Changing an antibody interface with a Gemmata helix-turn-helix protein

The target is a helix-turn-helix domain protein from Gemmata, with this sequence: MARPATPMFPEPTAEEICSEGALSPDGAAEFTSLSRPEIDRAIARGEIEIFRYGRRVLIAKREAVRWLATYLEASRQNAGRI

The starting binder is an antibody Fv, made of heavy-chain and light-chain variable domains: VH: QVQLVESGGGVVQPGRSLRLSCAASGFTFIFFNMHWIRQSPGKGLEWVAIIRAVDGNKYYADSVKGRFTISRDNSKNTLYLQMNSLRAEDTAVYYCAKEVRGSAYFIYGMGVWGQGTTVTVSS VL: DIQMTQSPSTLSTSVGDRVTITCRASQSISSRLAWYQQKPGKAPKLLIYKASTLQSGVPSRFSGSGSGTEFTLTISSLQPDDFATYYCQQYYNTITFGQGTKLEIK

In silico complex, binder last:
């Protein structure tokens, strides 16, 4: 069977990523029910995708959901099973 | 601090198999895409494979597709490369690498590399 | 695959010089380009990603520019520690590296 010809790494637009809205870091903390320092640490560790508009940081709602789900899975693996 | 340690390299005859391991520490492994890259005098740096963090999707260079399998065990913070049907052209130093940032959307650069493990395929 | 061609292949230069290394892509890669430094016997080290974003811990004398098909790595005032081989790498569609540019003492 011939190899696939399609590109492996298509780049979505910011509009596609932010189609369900975007949050400030404070908004992301509220949305995820985590503290603002927890969000700031995730940003610093490079675990959560951000966009910058001037001095402002934005996090797509979709990204906040993805990050929270992964964070919970990582916590389960470190703390044992539910 | 981020640390990546490869192991499993060696000298093998063509047609044989090897499995490489990459032990990761100092970061939350599950968030990051991981790569294998190899380097040889004849071909320089050559990307081999990626396994994505969240969805686990795997992508391979054409030169290894069908012969190599990348995998990860998030509970052991370990990345693997199963190399089957090895050829002389696969002779290289193999590096694992962590992407600089975790992302579901983009690929970034390889932020941290291991020291490498040497694979030699010769008759 | 997208071919990445670096120039020059070797550059002889002196401490204090401004150094420019060029990387050309065979098709547009937007800004999906990284630069690496490698010293003999060591793994490559990331310098720049997204064409111009400096990796943490990399000296500010390094800078990157370009988009589309033409990219440059600039070292504003060369230091002794900067003699190494430099690679560009695209990550727009698959991943490919340039052949390298060796920076030598003149």

Residues are numbered sequentially along each chain, without an antibody numbering scheme. All structures and binding outcomes here come from computational prediction, not from experiment.

The site includes a loop near the target's N terminus, running through Met8, Phe9, Glu11 and Pro12, and a second loop carrying Gly46, Glu47 and Glu49. Ile17, Phe51 and a helix bearing Glu63, Arg66, Trp67, Thr70 and Tyr71 complete the main surface. Heavy-chain CDR-H1 lies against that helix, CDR-H3 reaches both loops, and CDR-H2 and the light chain meet the N-terminal loop. Each step makes one substitution in the best design so far, called the reference.

The first step changes heavy-chain Phe106 to Gly, and the complex is predicted to bind less tightly than the reference. The phenylalanine, in CDR-H3, rests against target Glu11, Ile17, Glu49 and Phe51, while glycine makes no lasting contact. Heavy-chain Ser103, Tyr105 and Tyr108 also lose interactions, suggesting that the ring both fills space and steadies its neighbors. Phe106 stays.

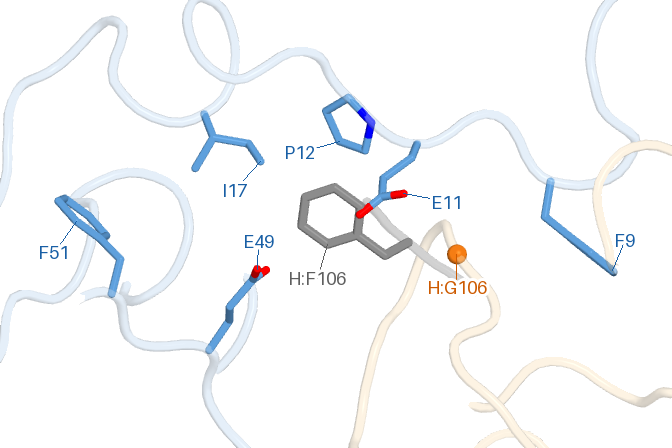
Heavy-chain Phe106 to Gly, with the old side chain in gray, the new residue in orange, and target residues including Glu11, Ile17, Glu49 and Phe51 in blue. Each close-up shows one of several predicted models, with close polar atoms joined by dashes; the text follows the consensus of the predictions, so the two can differ.

Next door, heavy-chain Tyr105 to Gln is predicted to be very harmful to binding. The tyrosine lies against target Pro12, Ile17, Glu49 and Glu63 and hydrogen bonds to Glu63. Glutamine can form hydrogen bonds but lacks the broad ring, which may be the problem. The variant cannot be placed reliably on the target, so its contacts are unknown, and Tyr105 stays.

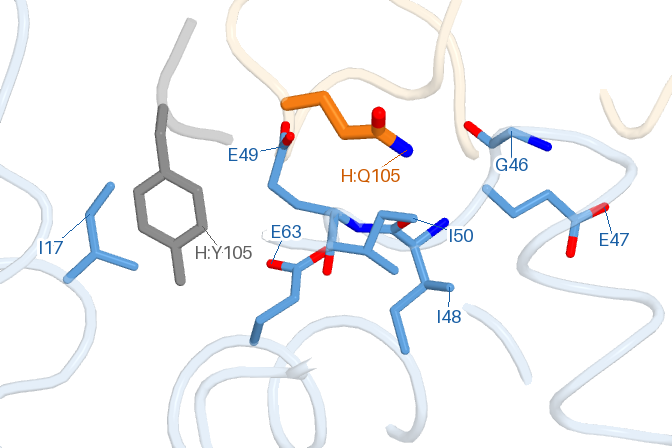
Heavy-chain Tyr105 to Gln, laid onto the earlier design's pose, near target Ile17, Glu49 and Glu63.

In CDR-H1, heavy-chain Thr28 to Arg moves predicted binding essentially nowhere. Threonine's hydrogen bond to target Glu47 becomes a salt bridge, but the arginine also comes close to the like charge of target Arg45. Attraction and repulsion may cancel, and the reference keeps threonine.

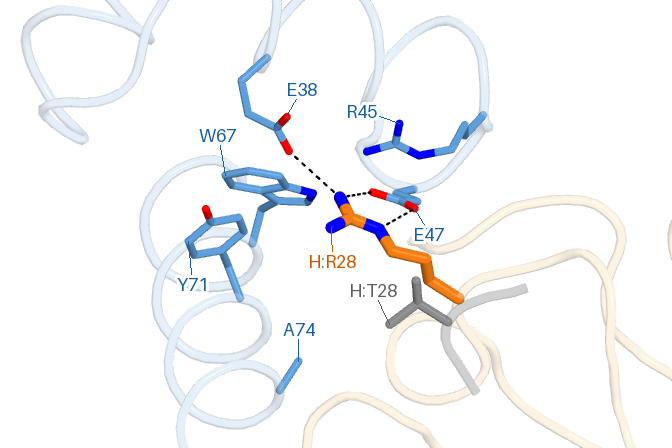
Heavy-chain Thr28 to Arg, near target Arg45 and Glu47.

Against the reference, the heavy-chain Phe31 to Leu variant loses on predicted affinity. This CDR-H1 ring nestles among target Glu47, Trp67, Thr70 and Tyr71. Leucine keeps the other contacts but misses Tyr71, so a smaller hydrophobic group appears to fit less completely. Phe31 stays.

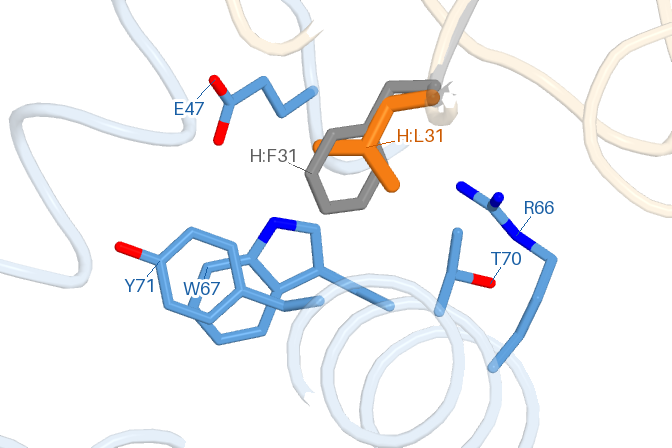
Heavy-chain Phe31 to Leu, with target Glu47, Trp67, Thr70 and Tyr71.

Back in CDR-H3, heavy-chain Phe106 to Leu seems to hurt predicted binding. Leucine still touches target Glu11 but no longer reaches Ile17, Glu49 or Phe51, and heavy-chain Tyr105 and Tyr108 again lose packing. Hydrophobicity alone is apparently insufficient without the reach of a ring. The substitution is dropped.

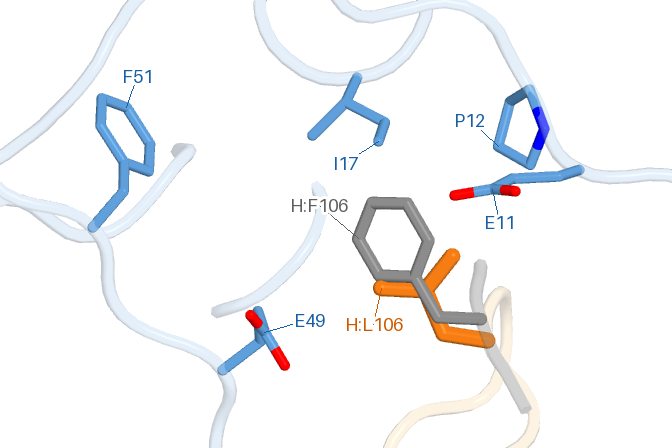
Heavy-chain Phe106 to Leu, with target Glu11, Ile17, Glu49 and Phe51.

With heavy-chain Ile107 to Pro, the complex is expected to bind far less tightly than the reference. Isoleucine leans on target Phe9, whereas the proline variant has no dependable modelled position. Proline restricts the backbone and removes its amide hydrogen, either of which could disturb CDR-H3. The reference is unchanged.

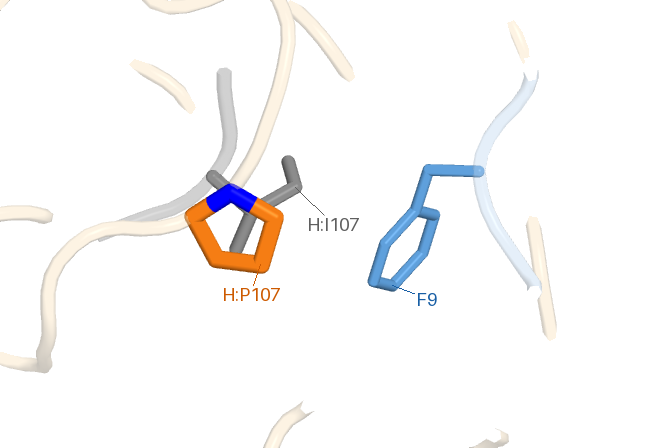
Heavy-chain Ile107 to Pro, beside target Phe9.

For predicted binding, heavy-chain Gly102 to Arg is severely harmful. This CDR-H3 glycine forms a backbone-to-backbone hydrogen bond with target Gly46. The variant's placement is too uncertain to read contacts from, but so close an approach may leave little room for a side chain. Gly102 stays.

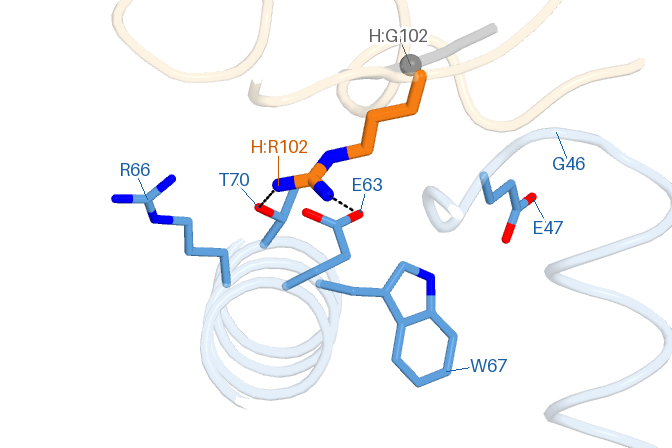
Heavy-chain Gly102 to Arg, near target Gly46, Glu47 and Arg66.

In CDR-H2, heavy-chain Arg52 to Lys pushes predicted binding upward. Neither residue holds a steady contact with the target, and both are positively charged, so the contacts do not explain the gain. The Lys52 variant becomes the reference.

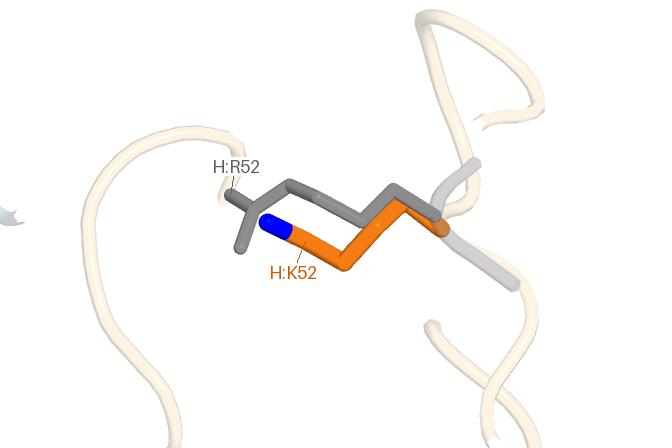
Heavy-chain Arg52 to Lys, with no target residue close enough to be drawn.

Against this new reference, heavy-chain Phe31 to Tyr loses on computed affinity. Tyrosine adds hydrogen bonds to target Trp67, including to its backbone, but gives up Tyr71, as leucine did. Heavy-chain Trp47 also loses touch with target Met8. Both replacements at position 31 point to the fit against target Tyr71 as important, and the new hydrogen bonds apparently do not compensate. Phe31 stays.

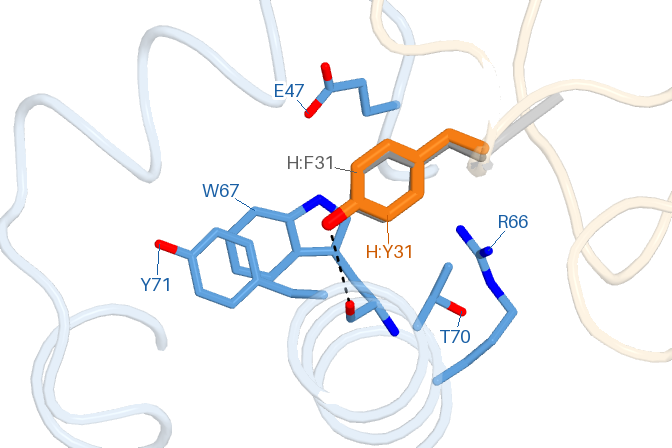
Heavy-chain Phe31 to Tyr, with target Glu47, Trp67, Thr70 and Tyr71.

Heavy-chain Tyr105 to Ile looks unfavorable for predicted binding. Isoleucine keeps target Pro12 and Ile17 and picks up Arg62, but loses Glu49 and Glu63, hydrogen bond included. Taken with the glutamine result, this suggests that the position needs both a broad nonpolar surface and a polar tip. Tyrosine supplies both and is retained.

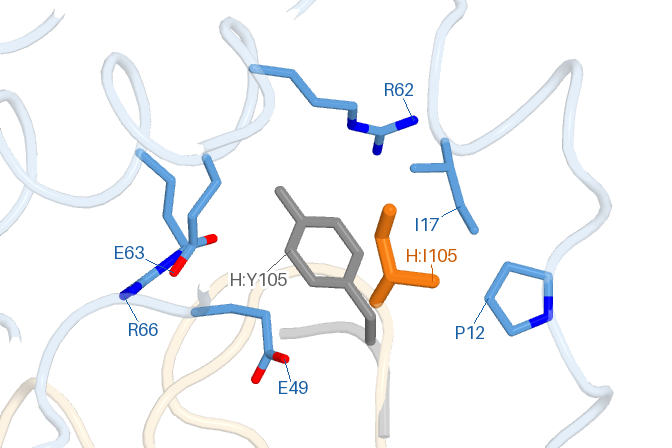
Heavy-chain Tyr105 to Ile, with target Pro12, Ile17, Glu49, Arg62 and Glu63.

Changing heavy-chain Ile50 to Asp gives a complex predicted to bind much less tightly. The CDR-H2 isoleucine sits against target Phe9, which aspartate only grazes. Light-chain Asn93 also loses its hydrogen bond to the target Met8 backbone, and heavy-chain Phe106 parts from target Phe51. A carboxylate is probably costly to shield from water beside a nonpolar ring. Ile50 stays.

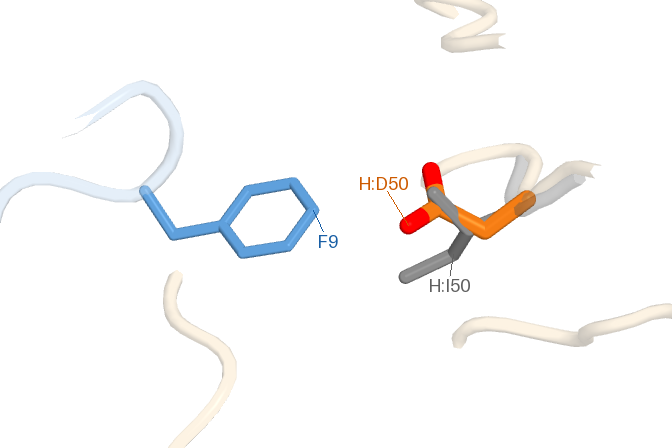
Heavy-chain Ile50 to Asp, beside target Phe9.

Heavy-chain Phe106 to Tyr is predicted to be beneficial for binding. Tyrosine preserves the ring's contacts with target Glu11, Ile17, Glu49 and Phe51, then adds packing against Pro12 and a hydrogen bond to its backbone. Heavy-chain Trp47 loses target Met8, but the balance is favorable. Unlike at position 31, the hydroxyl comes without sacrificing the ring's existing partners, which may explain the difference. Tyr106 joins Lys52 in the reference.

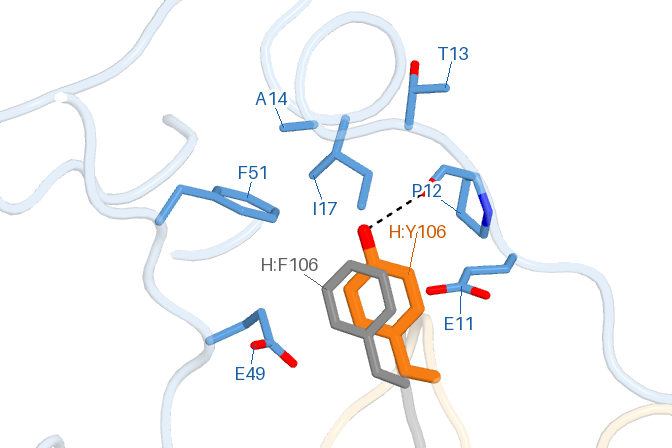
Heavy-chain Phe106 to Tyr, with target Glu11, Pro12, Ile17, Glu49 and Phe51.

Heavy-chain Ile107 to Tyr moves predicted binding upward. The residue still meets target Phe9, and its backbone now hydrogen bonds to target Glu11. Heavy-chain Trp47 and Ile50 gain contact with target Met8, and heavy-chain Lys52 bonds to the Met8 backbone. Although heavy-chain Phe32 and light-chain Asn93 lose contacts, the ring seems to seat the target's N-terminal loop better overall. Tyr107 is carried forward.

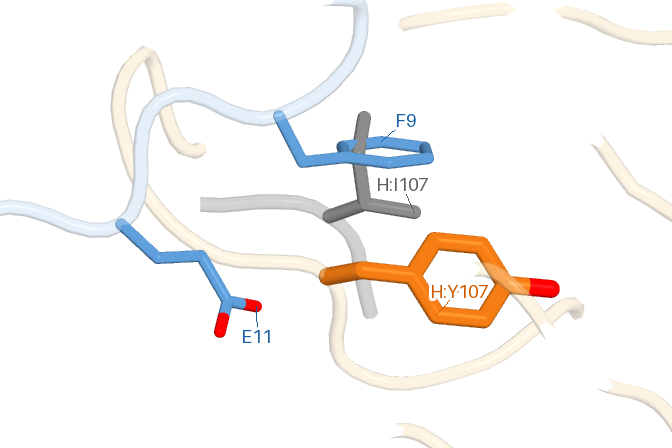
Heavy-chain Ile107 to Tyr, with target Phe9 and Glu11.

Against that reference, heavy-chain Tyr107 to Asp loses heavily on predicted affinity. Aspartate still touches target Phe9, but the backbone bond to target Glu11 disappears, as do the links from heavy-chain Ile50 and Lys52 to target Met8. Contacts gained elsewhere do not make up for this. A negative charge probably suits neither the nonpolar Phe9 nor the acidic Glu11, and Tyr107 stays.

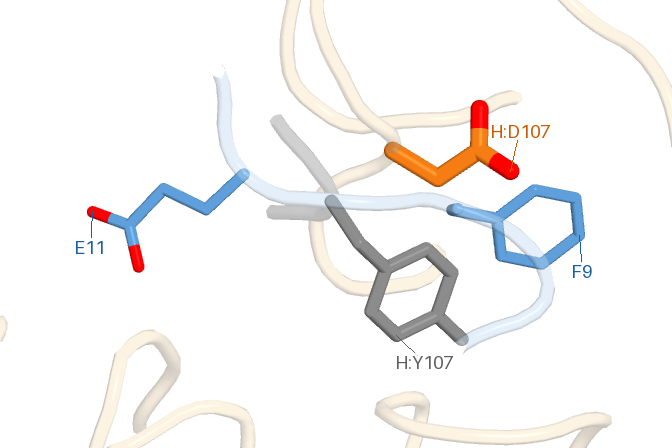
Heavy-chain Tyr107 to Asp, with target Phe9 and Glu11.

Heavy-chain Tyr107 to Phe seems neutral for predicted binding. Phenylalanine keeps both the contact with target Phe9 and the backbone bond to target Glu11, though some packing is lost elsewhere. The earlier gain therefore appears to come from the aromatic ring, with little help from the hydroxyl. The reference keeps tyrosine.

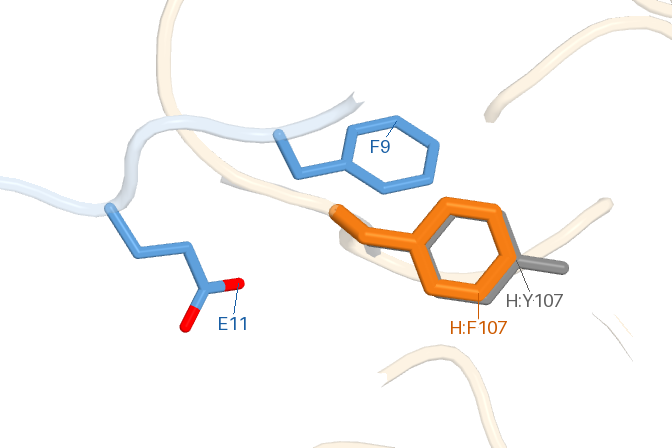
Heavy-chain Tyr107 to Phe, with target Phe9 and Glu11.

Heavy-chain Phe31 to Leu is now tried in the current reference, and the complex is predicted to bind less tightly. Leucine again misses target Tyr71. Other contacts shift both ways, including loss of the bond from heavy-chain Tyr107 to target Glu11. The same result in two backgrounds strengthens the case for keeping Phe31.

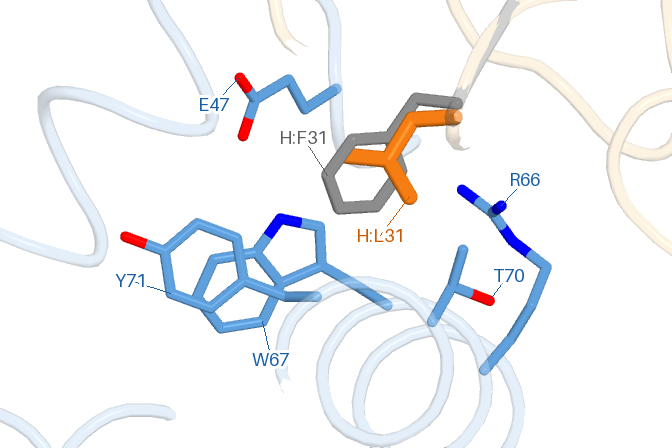
Heavy-chain Phe31 to Leu in the updated reference, with target Glu47, Trp67, Thr70 and Tyr71.

For binding, heavy-chain Gly102 to Asn is predicted to be harmful. Asparagine keeps the backbone bond to target Gly46, and it adds contact with target Glu47 and a hydrogen bond to that residue's backbone. However, heavy-chain Tyr105 loses target Glu49 and Glu63, bonding to target Arg66 instead. Accommodating a side chain here may displace the loop, which would also fit the arginine result. Gly102 stays.

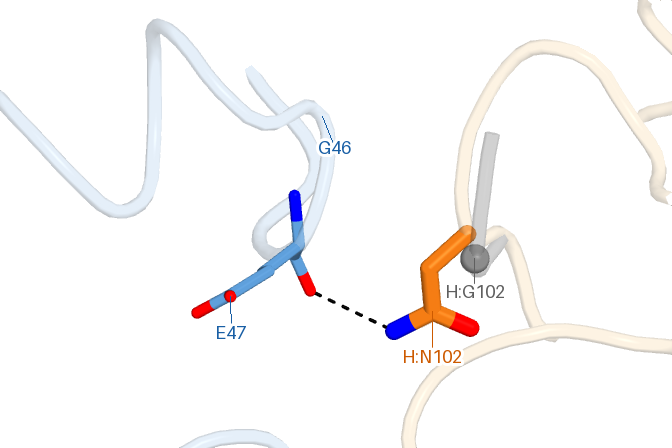
Heavy-chain Gly102 to Asn, with target Gly46 and Glu47.

In CDR-H2, heavy-chain Asn57 to Asp leaves predicted binding about where it was. Asparagine only brushes target Thr6, and aspartate has no persistent contact. Heavy-chain Tyr106 loses touch with target Ile17 without an evident penalty. Position 57 seems peripheral, and the reference keeps asparagine.

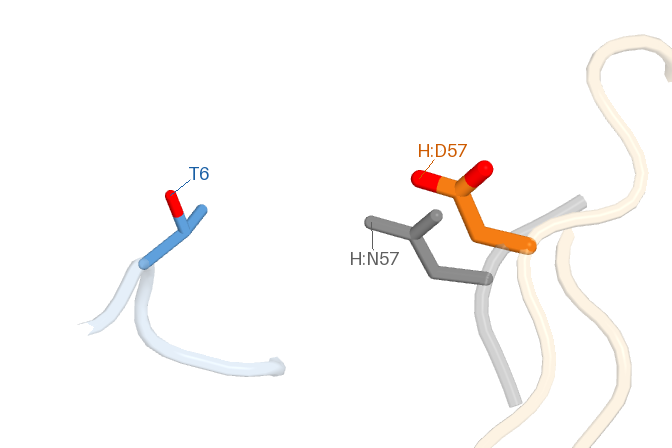
Heavy-chain Asn57 to Asp, near target Thr6.

The best design overall carries heavy-chain Arg52 to Lys, Phe106 to Tyr and Ile107 to Tyr, with the light chain unchanged. Its interface is modelled with confidence, and it is predicted to bind far better than the starting design.

Its sequences are: VH: QVQLVESGGGVVQPGRSLRLSCAASGFTFIFFNMHWIRQSPGKGLEWVAIIKAVDGNKYYADSVKGRFTISRDNSKNTLYLQMNSLRAEDTAVYYCAKEVRGSAYYYYGMGVWGQGTTVTVSS VL: DIQMTQSPSTLSTSVGDRVTITCRASQSISSRLAWYQQKPGKAPKLLIYKASTLQSGVPSRFSGSGSGTEFTLTISSLQPDDFATYYCQQYYNTITFGQGTKLEIK

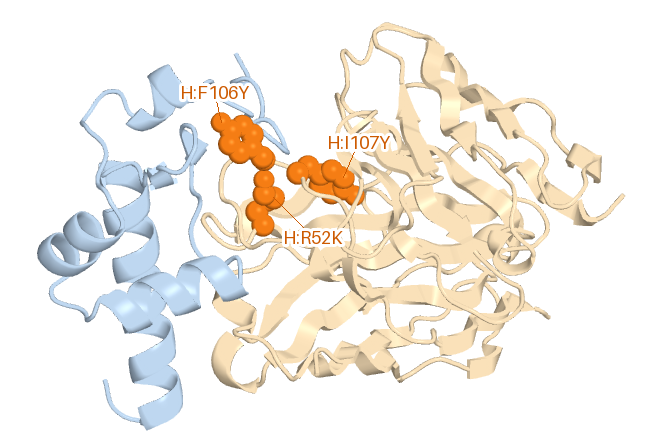
The whole final complex, with the target in pale blue, the binder in pale orange, and side chains that differ from the start as orange spheres.

For this target, the predictions favor a run of aromatic residues in CDR-H3. Heavy-chain 105 does best as tyrosine, covering target Pro12 and Ile17 while hydrogen bonding to Glu63. Heavy-chain 106 needs a ring reaching target Ile17, Glu49 and Phe51, preferably tyrosine, which also bonds to the Pro12 backbone. Heavy-chain 107 accepts tyrosine or phenylalanine against target Phe9. Glycine is favored at heavy-chain 102, where the backbone meets target Gly46.

Outside that loop, the predictions favor phenylalanine at heavy-chain 31, against target Trp67 and Tyr71, and nonpolar isoleucine at heavy-chain 50, against target Met8 and Phe9. Lysine is preferred to arginine at heavy-chain 52, though its bond to the target Met8 backbone appears only after Tyr107 arrives. Heavy-chain 28 and 57 tolerate the substitutions tried. Heavy-chain Ser103 and Tyr108 hydrogen bond to target Glu49, and light-chain Arg32 pairs with target Glu11, but these positions remain untested.

The predictions argue against acidic side chains beside target Phe9, proline at heavy-chain 107, added bulk at heavy-chain 102, and smaller replacements for the rings at heavy-chain 31, 105 and 106. They favor a new hydrogen bond when the packing that already holds the interface together is largely preserved.